Single-residue variants of a minibinder against an Actinomycetes winged helix-turn-helix protein

Target, a winged helix-turn-helix protein from Actinomycetes: MGRRPEVFVRPLEPEQAQRLVKVTRSTRDRVRSRRAGIVLASVQGRSARDIAVMFAATDSHLREVIHAFNDLGVRSLGPQMQRRPTA

Starting minibinder, 93 residues: SREQERGLRKFFRDARRIARTIDEDEAAGNLTPEQARVMRRFLRDVVARARHFERYGMGEPNGPRQLFRLQYGLAAVDDILQFVIGRAKRAKQ

The two are predicted to dock like this:
């Protein structure tokens, strides 16, 4: 009987990792910053359990954040919209 | 290379600073004992990867890329630590 597999963020290129560090350091949007930190911890091989301790969060929330990032990338972290282009 | 050695020296200096921050902020009540244990484990793992790179990775064709990833790994530890400490300090105000 093995342990349940953890959900991890997929491997990132250095440019993607650098972008996440910038989002984590932003003080304007704490929700985005928190989600970026969760993703960074997962990229570094932290289990959902350890991430839950670090961020005082539920396992299900962390798995949701990780899955959404794997699907949508940085856009999953929350709204970061430029002004709408004129078409 | 000498650039890689210099980069690793800075890396280990920053890692020691981060370790001190964990100790200080746990003592100040800004990290729970469990948070501090998890953060120390995280830092230890990142440092261990850097020690492995120091012994075996410097001189490989992908050495600069490996060092770059180590630097972002340590930045992740530091950023998460600062986020958690900041939240605790704001909750005290």
């Amino acid at each position: 009987m093995g342990r349940r597999p953890e959900v991890f963020v997929r491997p990132l290129e250095p440019e993607q990792a650098q972008r996440l560090v910038k989002v984590t350091r932003s003080t304007r949007d704490r929700v985005r910053s928190r989600r970026a930190g969760i993703v960074l911890a997962s990229v570094q091989g932290r289990s959902a359990r350890d991430i839950a301790v670090m961020f005082a969060a539920t396992d299900s929330h962390l798995r949701e954040v990780i899955h959404a990032f794997n699907d949508l990338g940085v856009r999953s972290l929350g709204p970061q919209m430029q002004r709408r282009p004129t078409a | 290379s000498r650039e890689q050695e210099r980069g690793l020296r800075k890396f280990f200096r920053d890692a020691r600073r981060i370790a001190r921050t964990i100790d200080e902020d746990e003592a100040a009540g800004n990290l729970t004992p469990e948070q501090a244990r998890v953060m120390r484990r995280f830092l230890r793992d990142v440092v261990a990867r850097a020690r492995h790179f120091e012994r075996y990775g410097m001189g490989e064709p992908n050495g600069p890329r490996q060092l770059f990833r180590l630097q972002y790994g340590l930045a992740a530890v530091d950023d998460i630590l600062q986020f958690v400490i900041g939240r605790a300090k704001r909750a005290k105000q």

The site was a mostly helical surface of the target. Its nonpolar part, including Gly37, Leu40, Ala41, Val53, Met54 and Phe55, was bordered by Gln44, Arg46 and Asp50, by a basic stretch carrying Arg25, Arg30 and Arg34, and by the segment from Glu13 to Gln18. The binder met this surface with its second and third helices.

All structures were computed, as was each verdict on whether a swap strengthened, weakened or maintained binding; nothing was measured. Each mutant was made from and compared with the parent, the best design up to that point.

Swapping phenylalanine 42 to leucine, in the binder's second helix, gave a far poorer predicted binder. The ring had rested against target Gln44, Arg46 and Met54. Leucine kept Arg46 and Met54 but lost Gln44, and binder Asp45 also stopped packing against Arg46. The smaller side chain probably left this space underfilled.

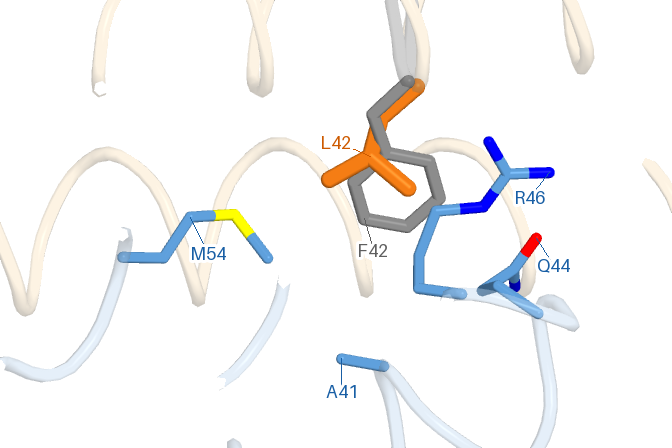
Phenylalanine 42 (old side chain, gray) to leucine (new side chain, orange), with target Ala41, Gln44, Arg46 and Met54 in blue. These views use one predicted model apiece and draw its polar contacts as dashes; the text goes by what most predictions agree on, which may be fewer bonds.

With glycine 73 changed to asparagine in the third helix, predicted affinity decreased sharply. Glycine had only grazed target Gln44. Asparagine made a backbone hydrogen bond with it, but Gln44 lost its contacts with binder Phe42 and Arg49, and binder Arg65 came away from target Pro14. This suggested that there was little room for a side chain here.

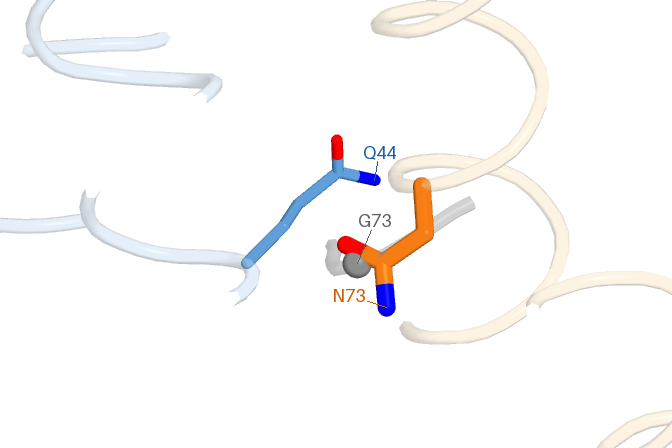
Glycine 73 to asparagine, beside target Gln44.

The swap of valine 84 to threonine, also in the third helix, left predicted binding about the same. A marginal contact with target Met54 became a hydrogen bond to its backbone. Binder Asp79 and Ile80 meanwhile lost packing against target Thr24 and Gly37, respectively, which may have offset any benefit.

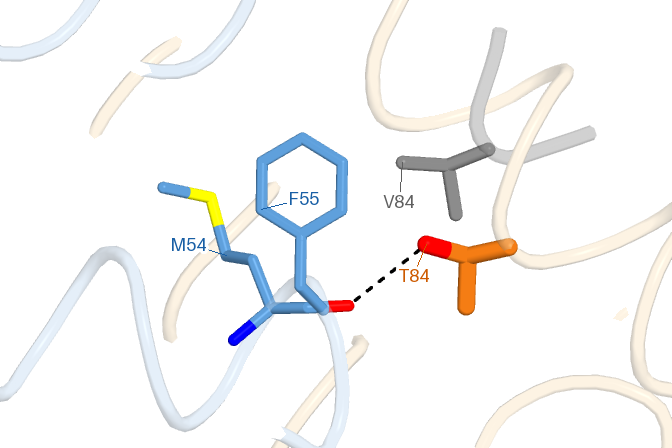
Valine 84 to threonine, with target Met54 and Phe55.

Changing arginine 87 to glutamate increased predicted affinity. Late in the third helix, the arginine had hydrogen-bonded to the backbone of target Phe55 while holding its positive charge near target Arg34. Glutamate gave up that bond and formed a salt bridge with target Arg30. Repulsion thus gave way to attraction, a likely source of the gain. This mutant became the parent.

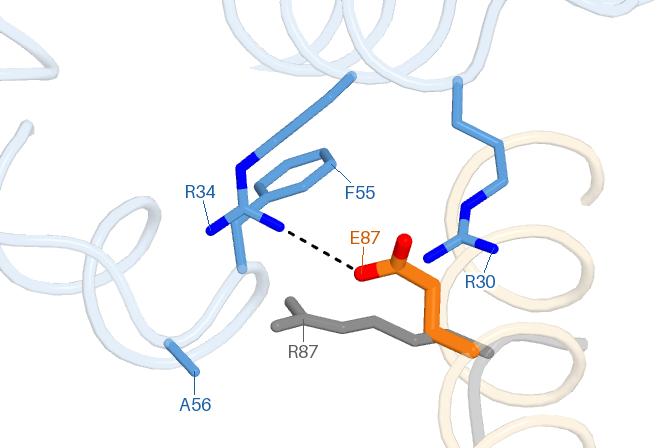
Arginine 87 to glutamate, with target Arg30, Arg34 and Phe55.

Predicted binding was weaker after the swap of isoleucine 80 to asparagine. From the third helix, isoleucine had covered target Gly37, Ala41 and Phe55. Asparagine hydrogen-bonded to the Gly37 backbone and touched Met54 and Phe55, but left Ala41. Burying an amide costs its interactions with water, and the new bond probably did not repay that cost.

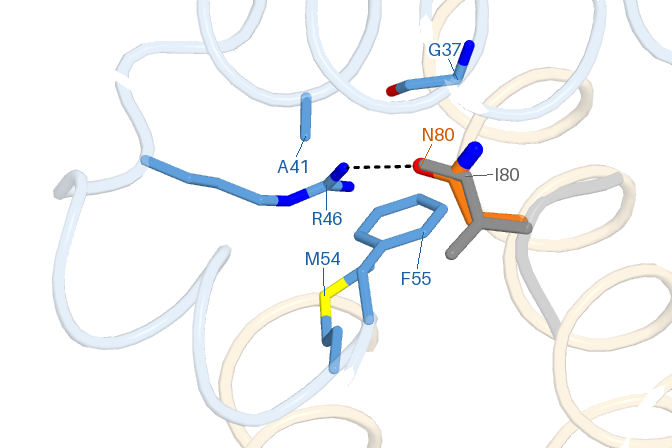
Isoleucine 80 to asparagine, with target Gly37, Ala41, Met54 and Phe55.

The phenylalanine 42 to tryptophan mutant roughly matched the parent in predicted affinity. The larger ring lost target Gln44 but retained Arg46 and Met54, reached Ala41, Asp50 and Ile51, and hydrogen-bonded to Asp50. Taken with the leucine result, this suggested that a large aromatic group suited the position and that phenylalanine was already sufficient.

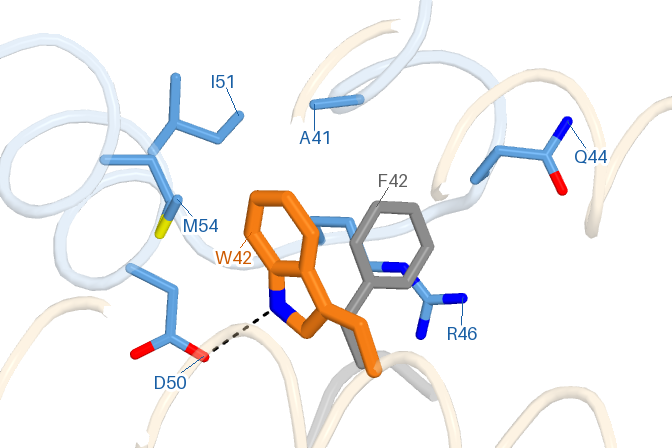
Phenylalanine 42 to tryptophan, among target Ala41, Gln44, Arg46, Asp50, Ile51 and Met54.

Trimming aspartate 45 to alanine in the second helix had little effect on predicted binding. Aspartate had lain against target Arg46 in a salt bridge, whereas alanine scarcely reached it. Salt bridges open to water often contribute little net energy, which may have been the case here.

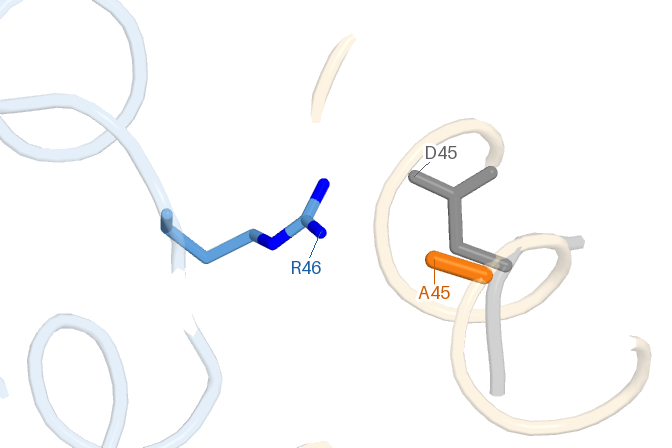
Aspartate 45 to alanine, beside target Arg46.

A poorer predicted binder resulted from swapping glutamate 34 to tryptophan, early in the second helix. Both side chains only brushed target Val53, so the local contacts did not explain the decline. Farther along, binder Phe42 lost target Gln44 and gained contact with Asp50, but so had Trp42, without a penalty.

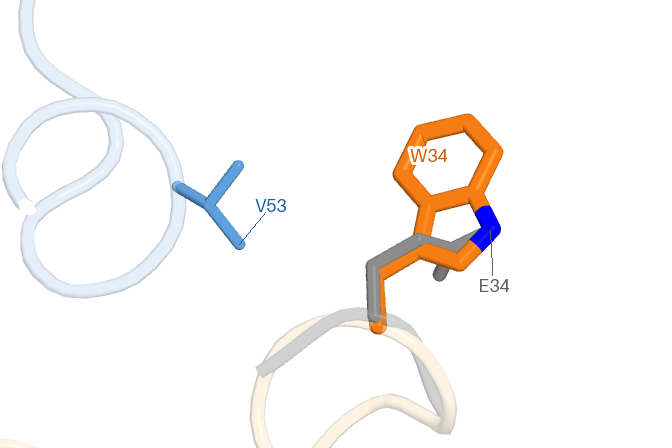
Glutamate 34 to tryptophan, beside target Val53.

Predicted affinity held steady when the third helix received the swap of phenylalanine 68 to tryptophan. Phenylalanine had leaned on target Pro14 and Gln18, while tryptophan found no lasting contact with the target. The original packing therefore seemed dispensable in this parent.

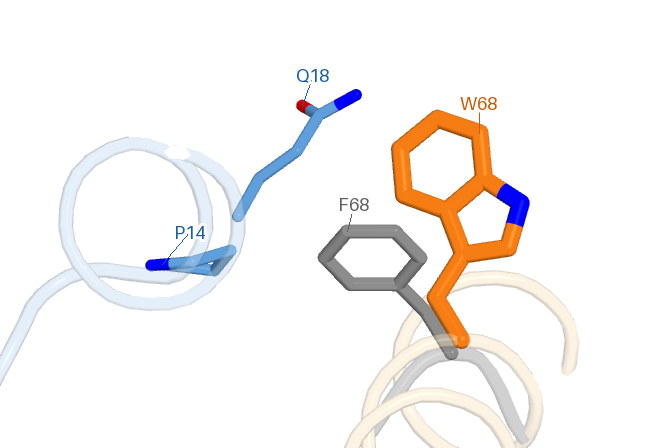
Phenylalanine 68 to tryptophan, with target Pro14 and Gln18.

Changing glutamate 87 to asparagine produced a comparable predicted binder. The salt bridge with target Arg30 became a hydrogen bond to the same residue. Because a neutral side chain served about as well, the earlier gain probably owed more to removing arginine than to adding a negative charge. The parent kept Glu87.

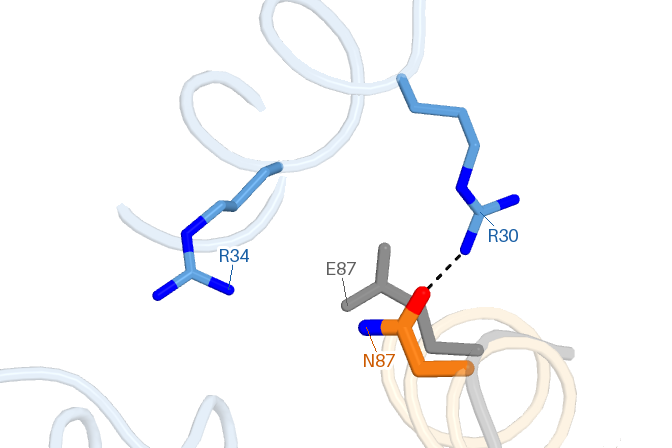
Glutamate 87 to asparagine, with target Arg30 and Arg34.

For valine 84 to methionine, predicted binding was essentially unchanged. The longer side chain settled against target Met54, which valine had hardly reached, and the hydrogen bond from binder Gln35 moved from the backbone of Met54 to that of Val53. Neither added packing nor, earlier, added polarity brought a clear benefit at position 84.

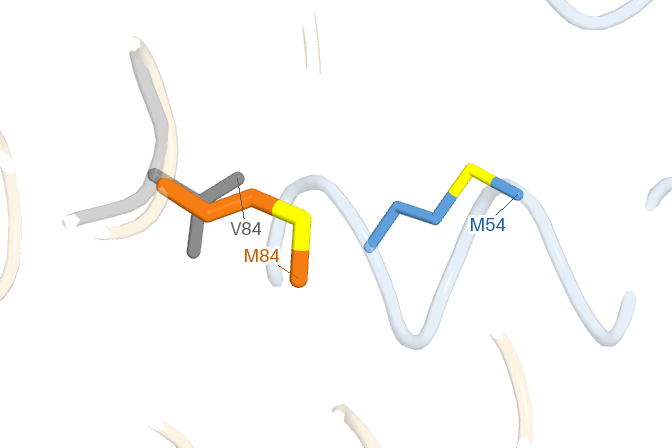
Valine 84 to methionine, beside target Met54.

The swap of tyrosine 72 to valine, in the third helix, made a better predicted binder. Tyrosine had contacted target Pro14 and Ala17, and valine sat against Ala17 and Gln18. Around it, binder Arg65 gained a salt bridge with target Glu15, Phe68 met Glu15, and Arg69 reached Pro14. The compact side chain may have let this part of the helix fit the target more closely. This mutant, carrying both Val72 and Glu87, became the parent.

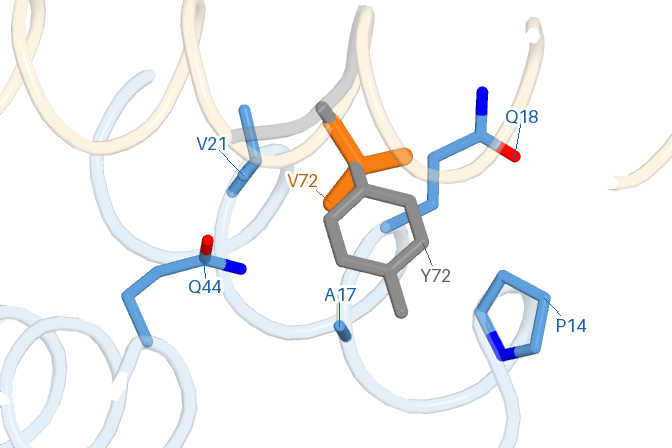
Tyrosine 72 to valine, with target Pro14, Ala17, Gln18 and Val21.

Predicted binding became much weaker on changing isoleucine 80 to arginine. Arginine lay against target Met54 and Phe55 and hydrogen-bonded to the Met54 backbone, but abandoned Gly37 and Ala41. Binder Gln35 lost its own bond to that backbone, and Phe42 lost target Gln44. As with asparagine, a polar group appeared ill suited to this nonpolar patch, and arginine's length and charge probably worsened the mismatch.

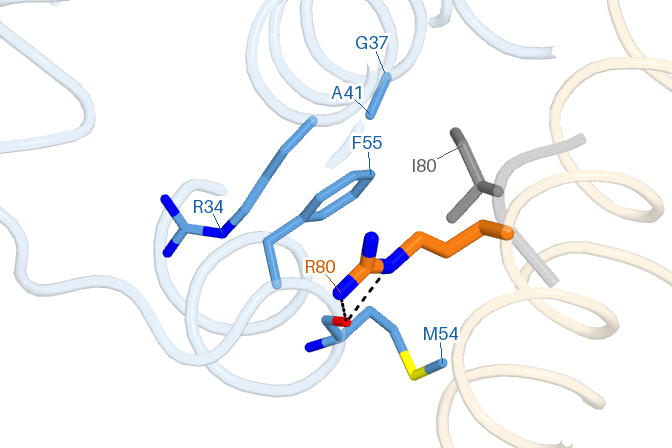
Isoleucine 80 to arginine, with target Arg34, Gly37, Ala41, Met54 and Phe55.

Shortening valine 38 to alanine in the second helix made no appreciable difference to predicted affinity. Alanine no longer reached target Asp50 but still touched Val53 and Met54, and binder Phe42 gained target Ala41. A methyl group was apparently enough to maintain the nonpolar contact.

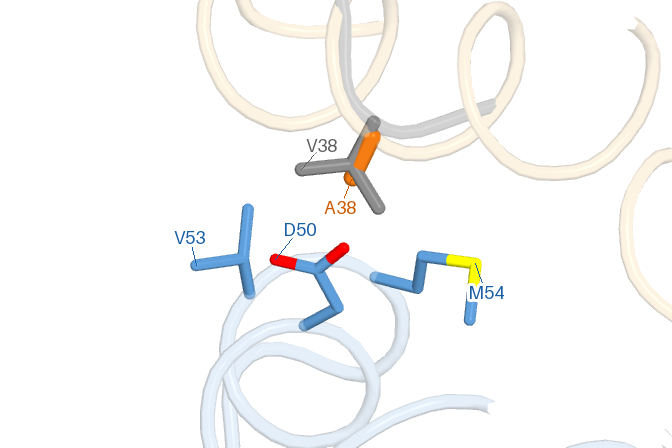
Valine 38 to alanine, with target Asp50, Val53 and Met54.

The phenylalanine 83 to asparagine mutant was about as good a predicted binder as its parent. The ring, on the third helix, had spread across target Arg30, Ser33, Arg34 and Phe55. Asparagine instead hydrogen-bonded to Ser33 and the Thr24 backbone, while binder Glu87 switched its salt bridge from Arg30 to Arg34. These surroundings were more polar than those of Ile80, which may explain why an amide was tolerated.

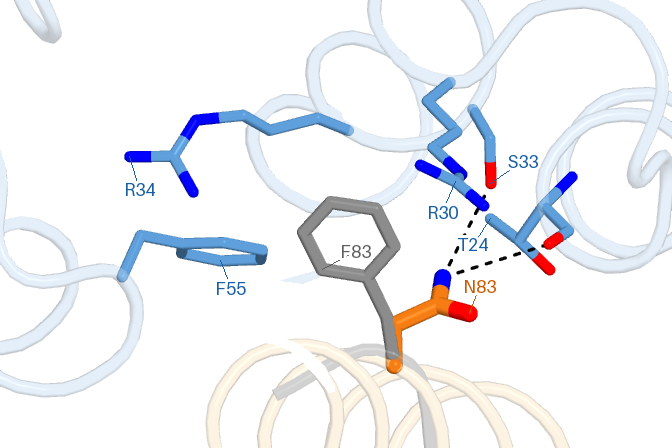
Phenylalanine 83 to asparagine, with target Thr24, Arg30, Ser33, Arg34 and Phe55.

After the swap of arginine 41 to tyrosine in the second helix, predicted binding stayed level. Arginine had formed a salt bridge with target Asp50 but also stood near the positive target Arg46, which tyrosine merely skimmed. Losing an attraction and a repulsion together may have balanced out.

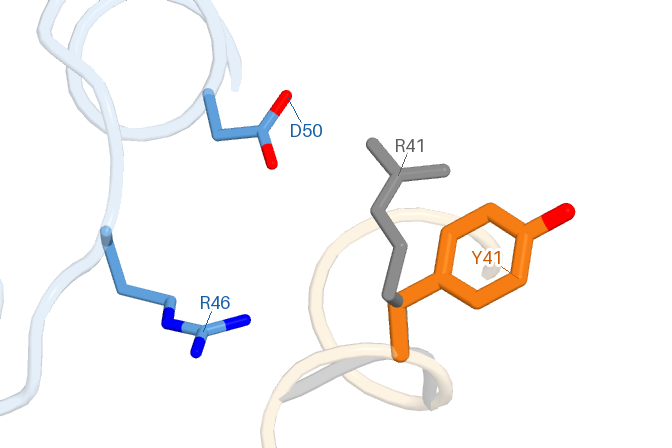
Arginine 41 to tyrosine, with target Arg46 and Asp50.

The best design overall combined arginine 87 to glutamate with tyrosine 72 to valine, and no other swap was carried forward. It was a far better predicted binder than the starting design, and its interface was modelled with confidence.

Final minibinder: SREQERGLRKFFRDARRIARTIDEDEAAGNLTPEQARVMRRFLRDVVARARHFERYGMGEPNGPRQLFRLQVGLAAVDDILQFVIGEAKRAKQ

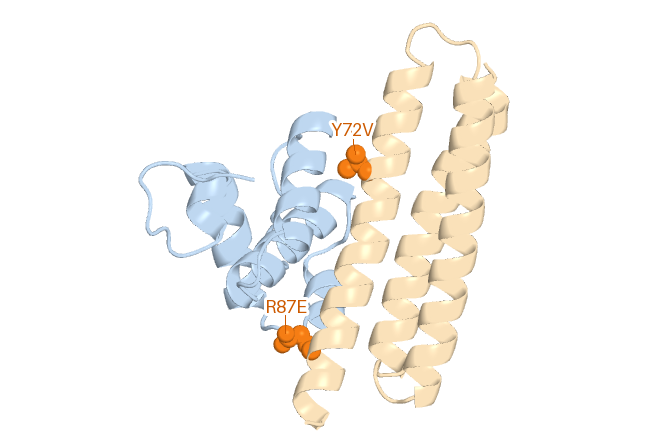
The final complex, with the target in pale blue, the binder in pale orange and the side chains that differ from the start as orange spheres.

Taken together, the predictions favored a binder anchored by an aromatic residue at position 42, against target Arg46 and Met54, and by the nonpolar isoleucine at position 80, over target Gly37, Ala41 and Phe55. They also favored glycine at position 73 beside target Gln44, a compact valine at position 72 against target Ala17 and Gln18, and an acidic or neutral polar residue at position 87 facing target Arg30 and Arg34. Binder positions 38, 41, 45, 68, 83 and 84 tolerated the swaps tried, each made singly. The choices to avoid were leucine at 42, a polar or charged residue at 80, added bulk at 73, tryptophan at 34 and a positive charge at 87. New hydrogen bonds did not by themselves raise predicted affinity, which appeared to depend more on close fit, coverage of the nonpolar patch and relief of charge repulsion.